The target is a DUF3783 domain-containing protein from Clostridium, and the sequence used here may be a single domain of it. The site combines a short strand with the neighbouring loops and helices, offering exposed backbone as well as hydrophobic and charged side chains.

Target sequence: MLENSKCVLAYKLSDEELEKLKIANLKIVKLEPEMWDMKIKDIIDGFRFEKYKSDMPEEKFIIFNNCESQELHKIISLVRSEIKGGILATVTPTTREWTLEFLLKHLIRERDFMSRN

Starting binder, a 67-residue miniprotein: GEIELNVTEKERQEFKEYVKSQPDRMLIEFFGSKDELIEVYEKKVIVDGKDYLLSVNKKSVRLIPLN

Predicted starting complex, target first:
Amino acid sequence: MLENSKCVLAYKLSDEELEKLKIANLKIVKLEPEMWDMKIKDIIDGFRFEKYKSDMPEEKFIIFNNCESQELHKIISLVRSEIKGGILATVTPTTREWTLEFLLKHLIRERDFMSRN
Amino acid sequence: GEIELNVTEKERQEFKEYVKSQPDRMLIEFFGSKDELIEVYEKKVIVDGKDYLLSVNKKSVRLIPLN
Repeated sequence: MLENSKCVLAYKLSDEELEKLKIANLKIVKLEPEMWDMKIKDIIDGFRFEKYKSDMPEEKFIIFNNCESQELHKIISLVRSEIKGGILATVTPTTREWTLEFLLKHLIRERDFMSRN
Repeated sequence: GEIELNVTEKERQEFKEYVKSQPDRMLIEFFGSKDELIEVYEKKVIVDGKDYLLSVNKKSVRLIPLN
């Protein structure tokens, strides 16, 4: 089993936005359509598969794995001031086992639930 | 679908403490809304032989199917 590395998983951020994330000095993993059916833990460990086609969300996602509180809050402050639209979340022991598809759809459902009140 | 449980605030805290005994806390923020970091406590549970995600946030307790 590979080490549970600190990283930020970034989905649909522009190159400029990705550059801004570097302020936290964390490894940035760019999420790609080929990863849609991969489990979060396998993406973090650096495995890659052949191209896989799927319907992909249009939202931006910034997902933290095993990051320190200080690192998380640096990115949160940046997001609040610099990045428009999307969802920020942390990886948990539960979500680490999910596919990228399942996680992102879950986070969208959470947003929709919270907006309903 | 998703099932939202009708609970009192006391009951919601009891569910939150149950989930925290196996800590699986997710932090979430939705960009462009309020500047608010949201805590969600999520734990897989089995109800009548089916897998659900027991999800507790500051407003609700929900069972979300995992099938």

All structures and binding outcomes here come from computation, not measurement. Each mutant carries one substitution in the binder and is compared with the baseline, the best design so far.

Problem: The binder's M26 rests against the target's A89, T92 and L107. What happens with the smaller, polar side chain of M26N?

Solution: The mutant is level with the baseline in silico. The pose shifts, and N26 hydrogen bonds to the target's T92 and touches T94. These gains may offset hydrogen bonds lost at the binder's D24 and L27.

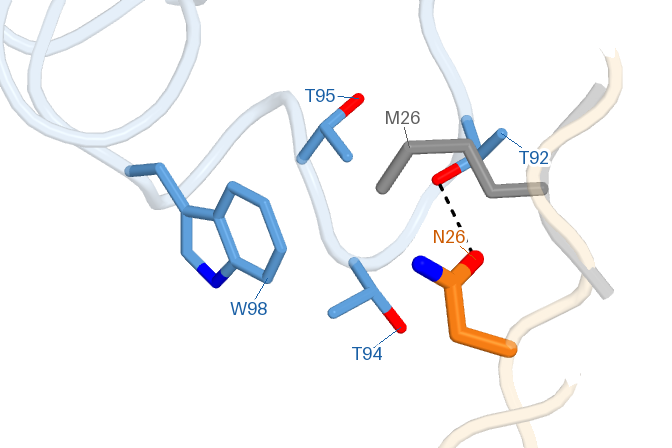
M26N near the target's T92, T94, T95 and W98, with the old binder laid onto the new pose, the old side chain gray, the new one orange and target residues blue. These views use one predicted model apiece and draw its polar contacts as dashes; the text follows the consensus of the predictions, so the two can differ.

Problem: The binder's L53 leans on the target's W98. How does L53A fare?

Solution: The model finds binding about as likely as before. Alanine still reaches W98, so leucine's extra bulk seems dispensable.

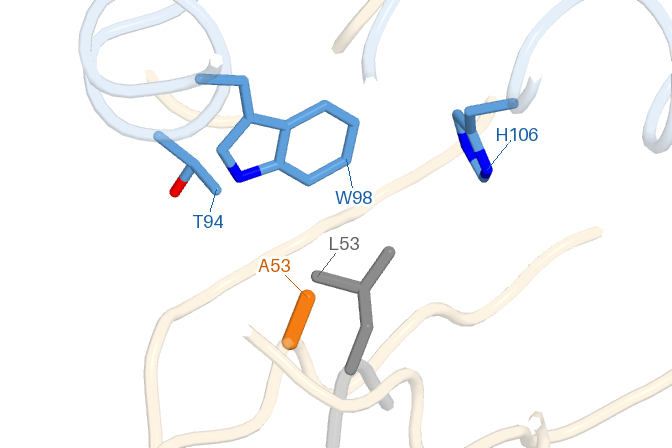
L53A with the target's T94, W98 and H106.

Problem: The binder's F31 fills a patch including the target's V79, I83, I87 and L88, and its backbone hydrogen bonds to G86. What does F31L do?

Solution: Predicted binding holds steady. Leucine covers less of the patch but keeps V79, L88 and the backbone bond, which suggests that an aromatic ring is optional.

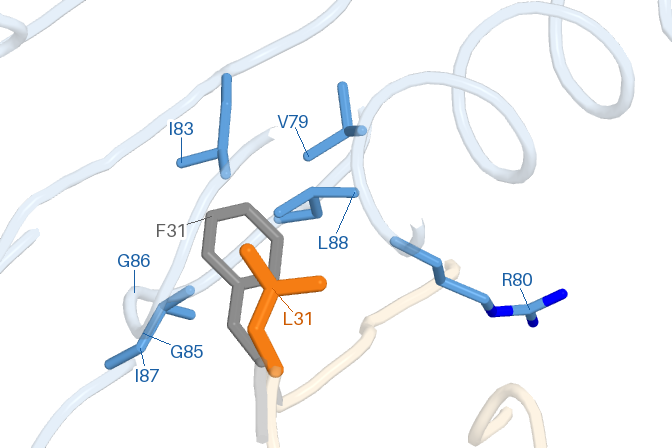
F31L among the target's V79, R80, I83 and G85 to L88.

Problem: Next door, the binder's F30 lies against the target's I87, E110, R111 and M114. What about F30L?

Solution: This mutant underperforms in silico. Leucine no longer reaches E110, and the binder's F31 loses its backbone bond to the target's G86. A shorter, branched side chain may seat this end of the strand less well.

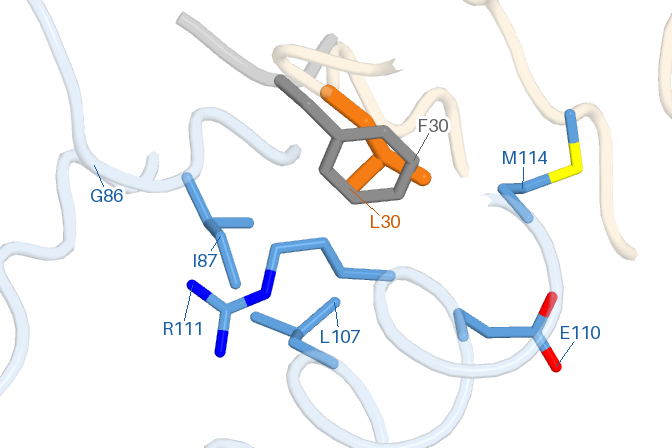
F30L with the target's I87, E110, R111 and M114.

Problem: The binder's R25 only grazes the target's T90 and T92. Does reversing its charge with R25E matter?

Solution: The prediction hardly moves. Glutamate hydrogen bonds to the target's T92 and T94 while the binder's D24 lets go of T94, apparently an even trade.

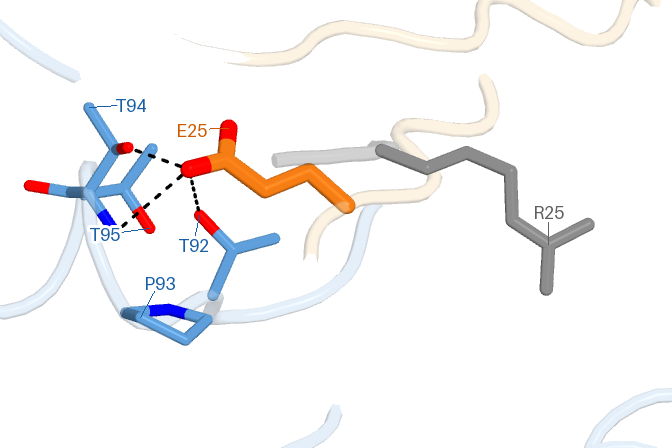
R25E beside the target's T92 to T95.

Problem: The binder's V40 makes faint contact with the target's E110. What comes of V40H?

Solution: By the model, the mutant is far less likely to bind, and no reliable pose emerges. Histidine may crowd the target's helix or disturb the binder's own strand, but there are no contacts to confirm either.

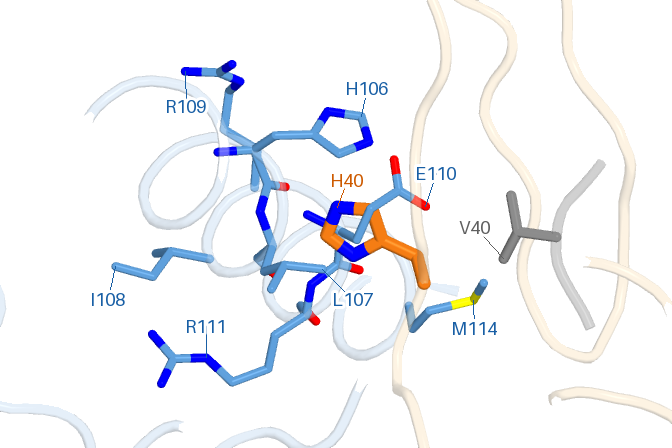
V40H laid onto the earlier pose, near the target's H106, L107, E110 and M114.

Problem: The binder's D24 touches the target's P93 and hydrogen bonds to T94. How does the hydrophobic D24L compare?

Solution: It underperforms the baseline in silico. Leucine moves to the target's L107, the pose shifts, and the binder's L27 loses its backbone bonds to T90. That disrupted pairing is the likelier cause, since earlier mutants shed the D24 bonds without penalty.

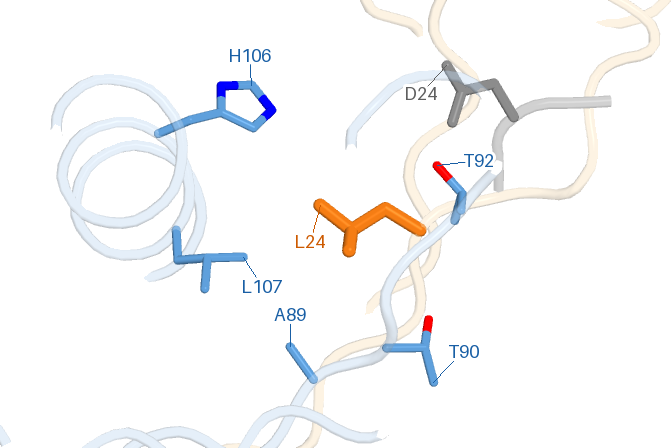
D24L near the target's A89, T90, T92 and L107, with the old binder laid onto the new pose.

Problem: The binder's I28 sits against the target's L107 and E110. What is the effect of trimming it with I28V?

Solution: The two designs tie in silico. Valine only brushes L107 and the target's strand, but the binder's N57, K58 and K59 pick up contacts with the helix that may compensate.

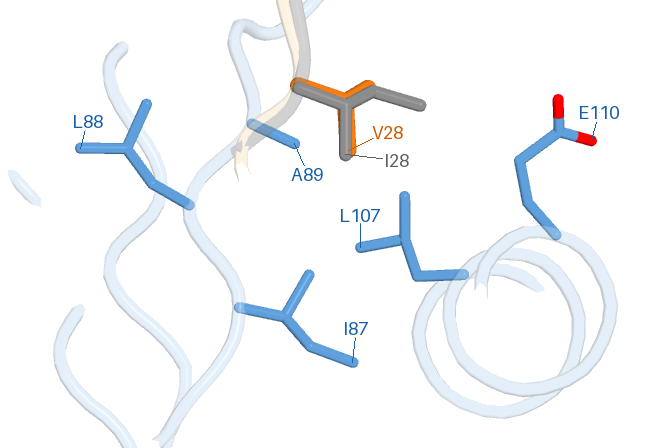
I28V with the target's I87 to A89, L107 and E110.

Problem: Returning to the binder's L53, which touches the target's W98, what does the polar L53T do?

Solution: Modelled binding is essentially unchanged. Threonine keeps the W98 contact, as alanine did, so this position appears tolerant.

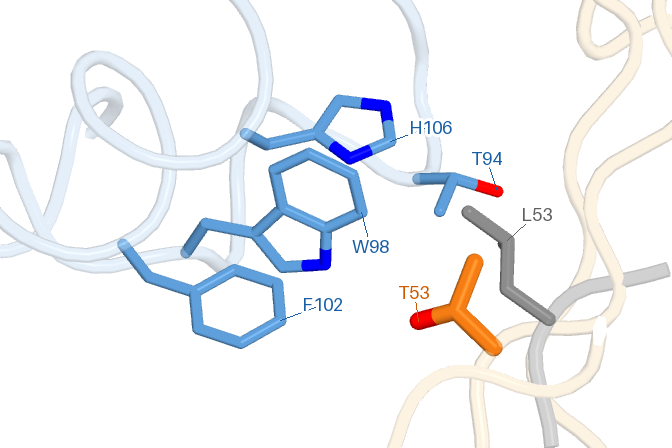
L53T with the target's T94, W98, F102 and H106.

Problem: The binder's F31 uses its ring on the patch around the target's V79 and its backbone on G86. How does F31P fare?

Solution: The model rates it less likely to bind and cannot place it confidently. Proline has no amide hydrogen to donate and fits poorly in strands, so it probably breaks the pairing that leucine preserved.

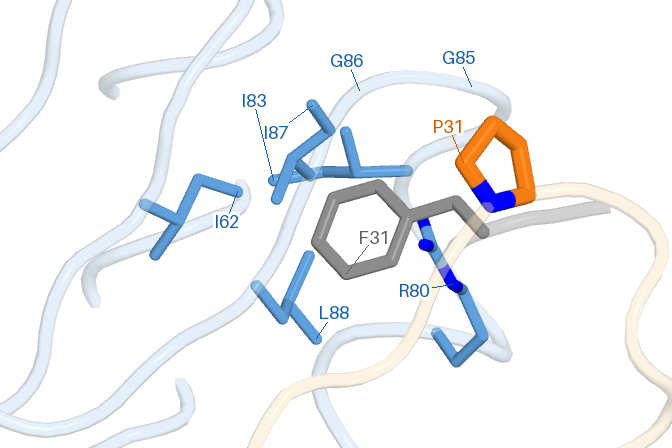
F31P with the target's I62, R80, I83 and G85 to L88.

Problem: The binder's R62 forms a salt bridge with the target's E110 and lies on F113. What changes with R62K?

Solution: Very little changes in predicted binding. Lysine keeps the salt bridge and gives up F113, suggesting that either positive side chain serves.

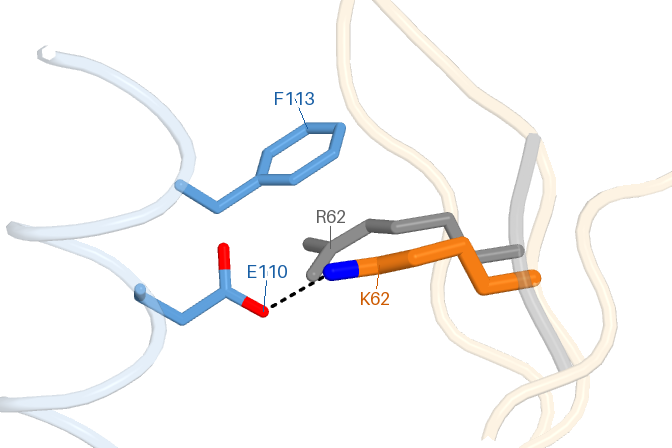
R62K with the target's E110 and F113.

Problem: The binder's D35 sits against the target's R80. What follows from D35W?

Solution: The mutant underperforms in silico, with no dependable pose. Tryptophan can stack on arginine, but here it may be too bulky, and it removes a negative charge that complements R80.

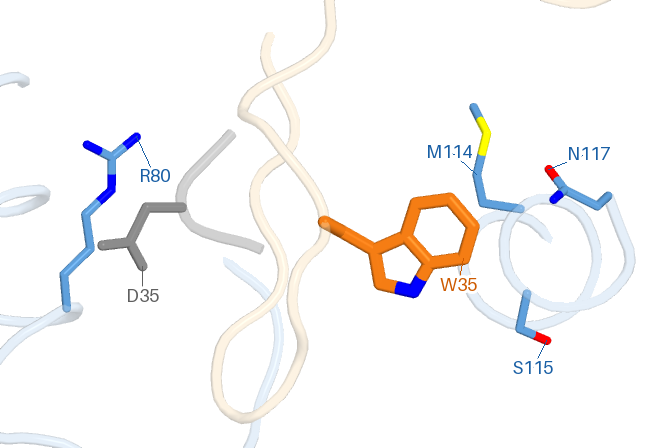
D35W laid onto the earlier pose, with the target's R80, M114, S115 and N117.

Problem: The binder's L66 contacts the target's F102. How does the larger L66Y perform?

Solution: It matches the baseline in silico. Tyrosine keeps F102 and also touches and hydrogen bonds to the target's W98. There seems to be room for a ring, though the added contacts bring no clear gain.

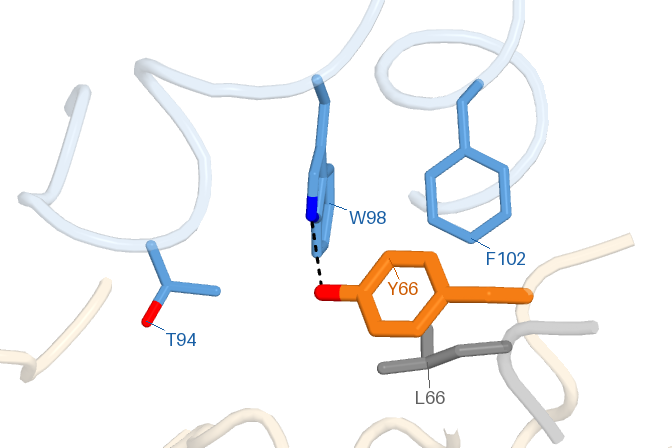
L66Y with the target's T94, W98 and F102.

Problem: And if the binder's L66, resting on the target's F102, shrinks through L66A?

Solution: Binding becomes less likely, by the model, and the pose is uncertain. Since leucine and tyrosine both serve, the position probably needs enough bulk to reach F102.

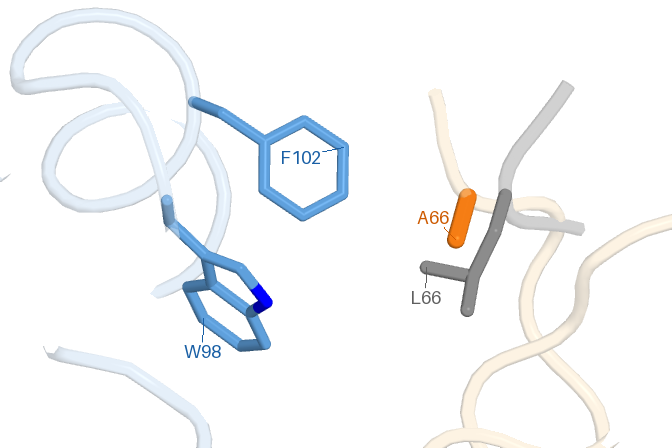
L66A with the target's W98 and F102.

Problem: The binder's E4 touches the target's F113. What does an aromatic neighbour, from E4F, do?

Solution: The computed outcome is about the same. Phenylalanine also touches F113, but this contact appears peripheral, as other mutants lose it at no cost.

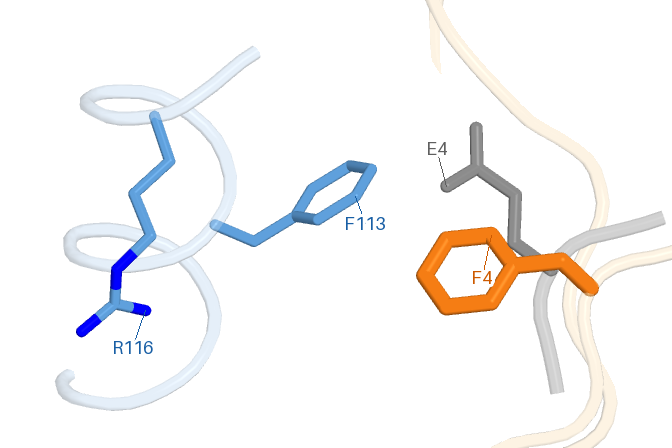
E4F with the target's F113 and R116.

Problem: The binder's R25 lies just within reach of the target's T90 and T92. What does R25V do?

Solution: It outperforms the baseline in silico by a wide margin and takes its place. Valine still only skims those threonines, so its own contacts do not explain the gain. Elsewhere, the binder's M26 reaches the target's T95 and the backbone of E29 bonds to R80. Valine favors extended backbones and may steady the start of the binder's strand in a way arginine and glutamate do not.

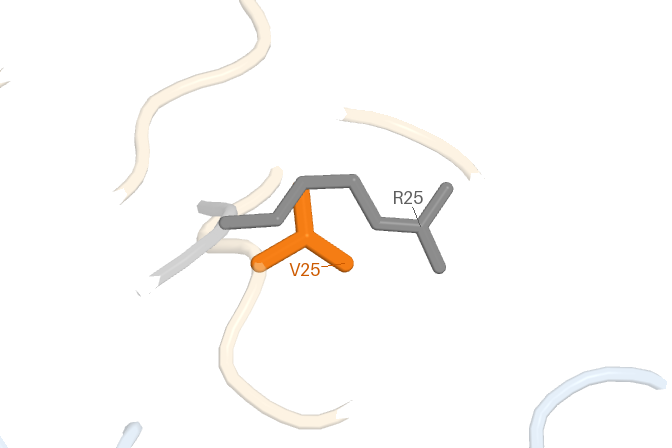
R25V, with no target residue close enough to be drawn.

Problem: In the new baseline, the binder's K59 touches the target's M114 and hydrogen bonds to its backbone. How does K59R compare?

Solution: The model sees no real difference. Arginine keeps those contacts and extends to the target's N117, which seems to add little, perhaps because it lies at the chain's very end.

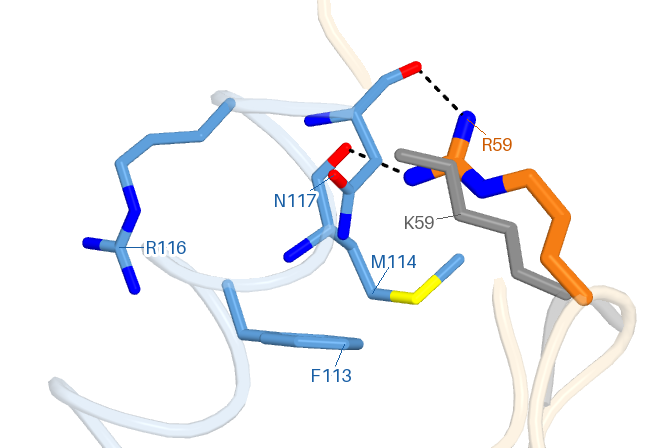
K59R with the target's F113, M114, R116 and N117.

Problem: The binder's E29 forms a salt bridge with the target's R80 and pairs its backbone with L88. What happens with E29Y?

Solution: The mutant is more likely to bind, by the model, and becomes the baseline, with V25 carried along. Tyrosine keeps the backbone pairing and settles on the target's L72 and I76, while the backbone of the binder's D35 bonds to R80. Covering that hydrophobic surface is probably worth more than the lost salt bridge.

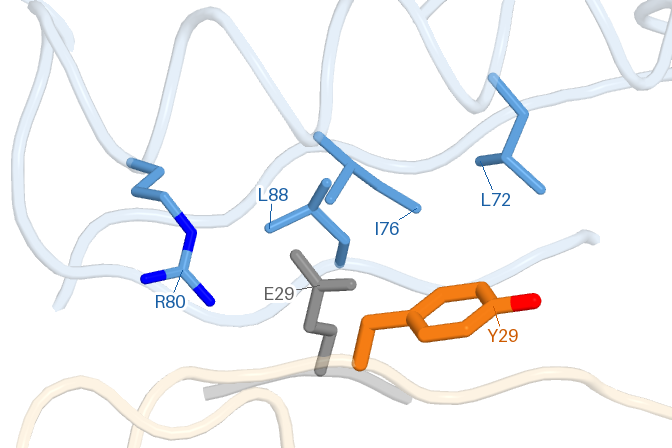
E29Y with the target's L72, I76, R80 and L88.

Problem: The binder's F30 now touches the target's I87, R111 and M114. What about F30M?

Solution: It runs even with the baseline in silico and is not adopted. Methionine keeps R111 and M114 and trades I87 for E110. Its long, flexible chain may fit where leucine did not, although the two were tried on different baselines.

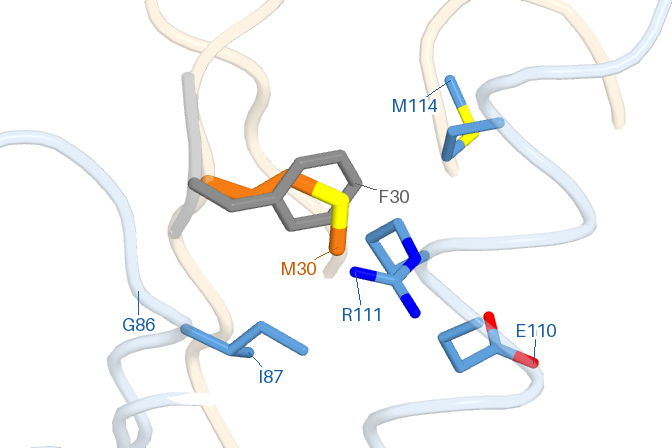
F30M with the target's I87, E110, R111 and M114.

The best design overall carries R25V and E29Y. It far outperforms the starting binder in silico, and its interface is predicted with confidence.

Final binder sequence: GEIELNVTEKERQEFKEYVKSQPDVMLIYFFGSKDELIEVYEKKVIVDGKDYLLSVNKKSVRLIPLN

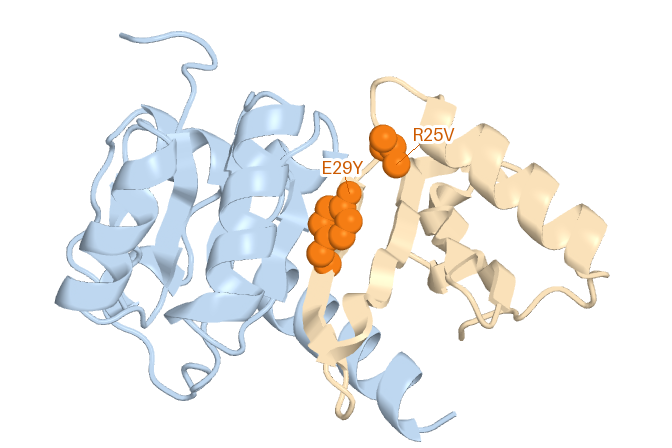
The final complex, with the target pale blue, the binder pale orange and the side chains that differ from the start as orange spheres.

The predictions favor a binder that lays a strand along the target's own, with the backbones of binder positions 27 and 29 pairing with the target's T90 and L88. On that strand, they favor tyrosine at 29 to cover the target's L72 and I76, phenylalanine or methionine at 30 against R111 and M114, and phenylalanine or leucine at 31 near V79. Just before the strand, valine at 25 gives the largest predicted gain despite hardly touching the target.

Around this core, the predictions favor aspartate at binder position 35 beside the target's R80, a positive charge at 62 for E110, and leucine or tyrosine at 66 against F102. Binder positions 4, 26, 28, 53 and 59 tolerate the substitutions tried. The model disfavors proline in the pairing strand, leucine at 24 or 30, larger rings at 35 or 40, and a side chain as small as alanine at 66.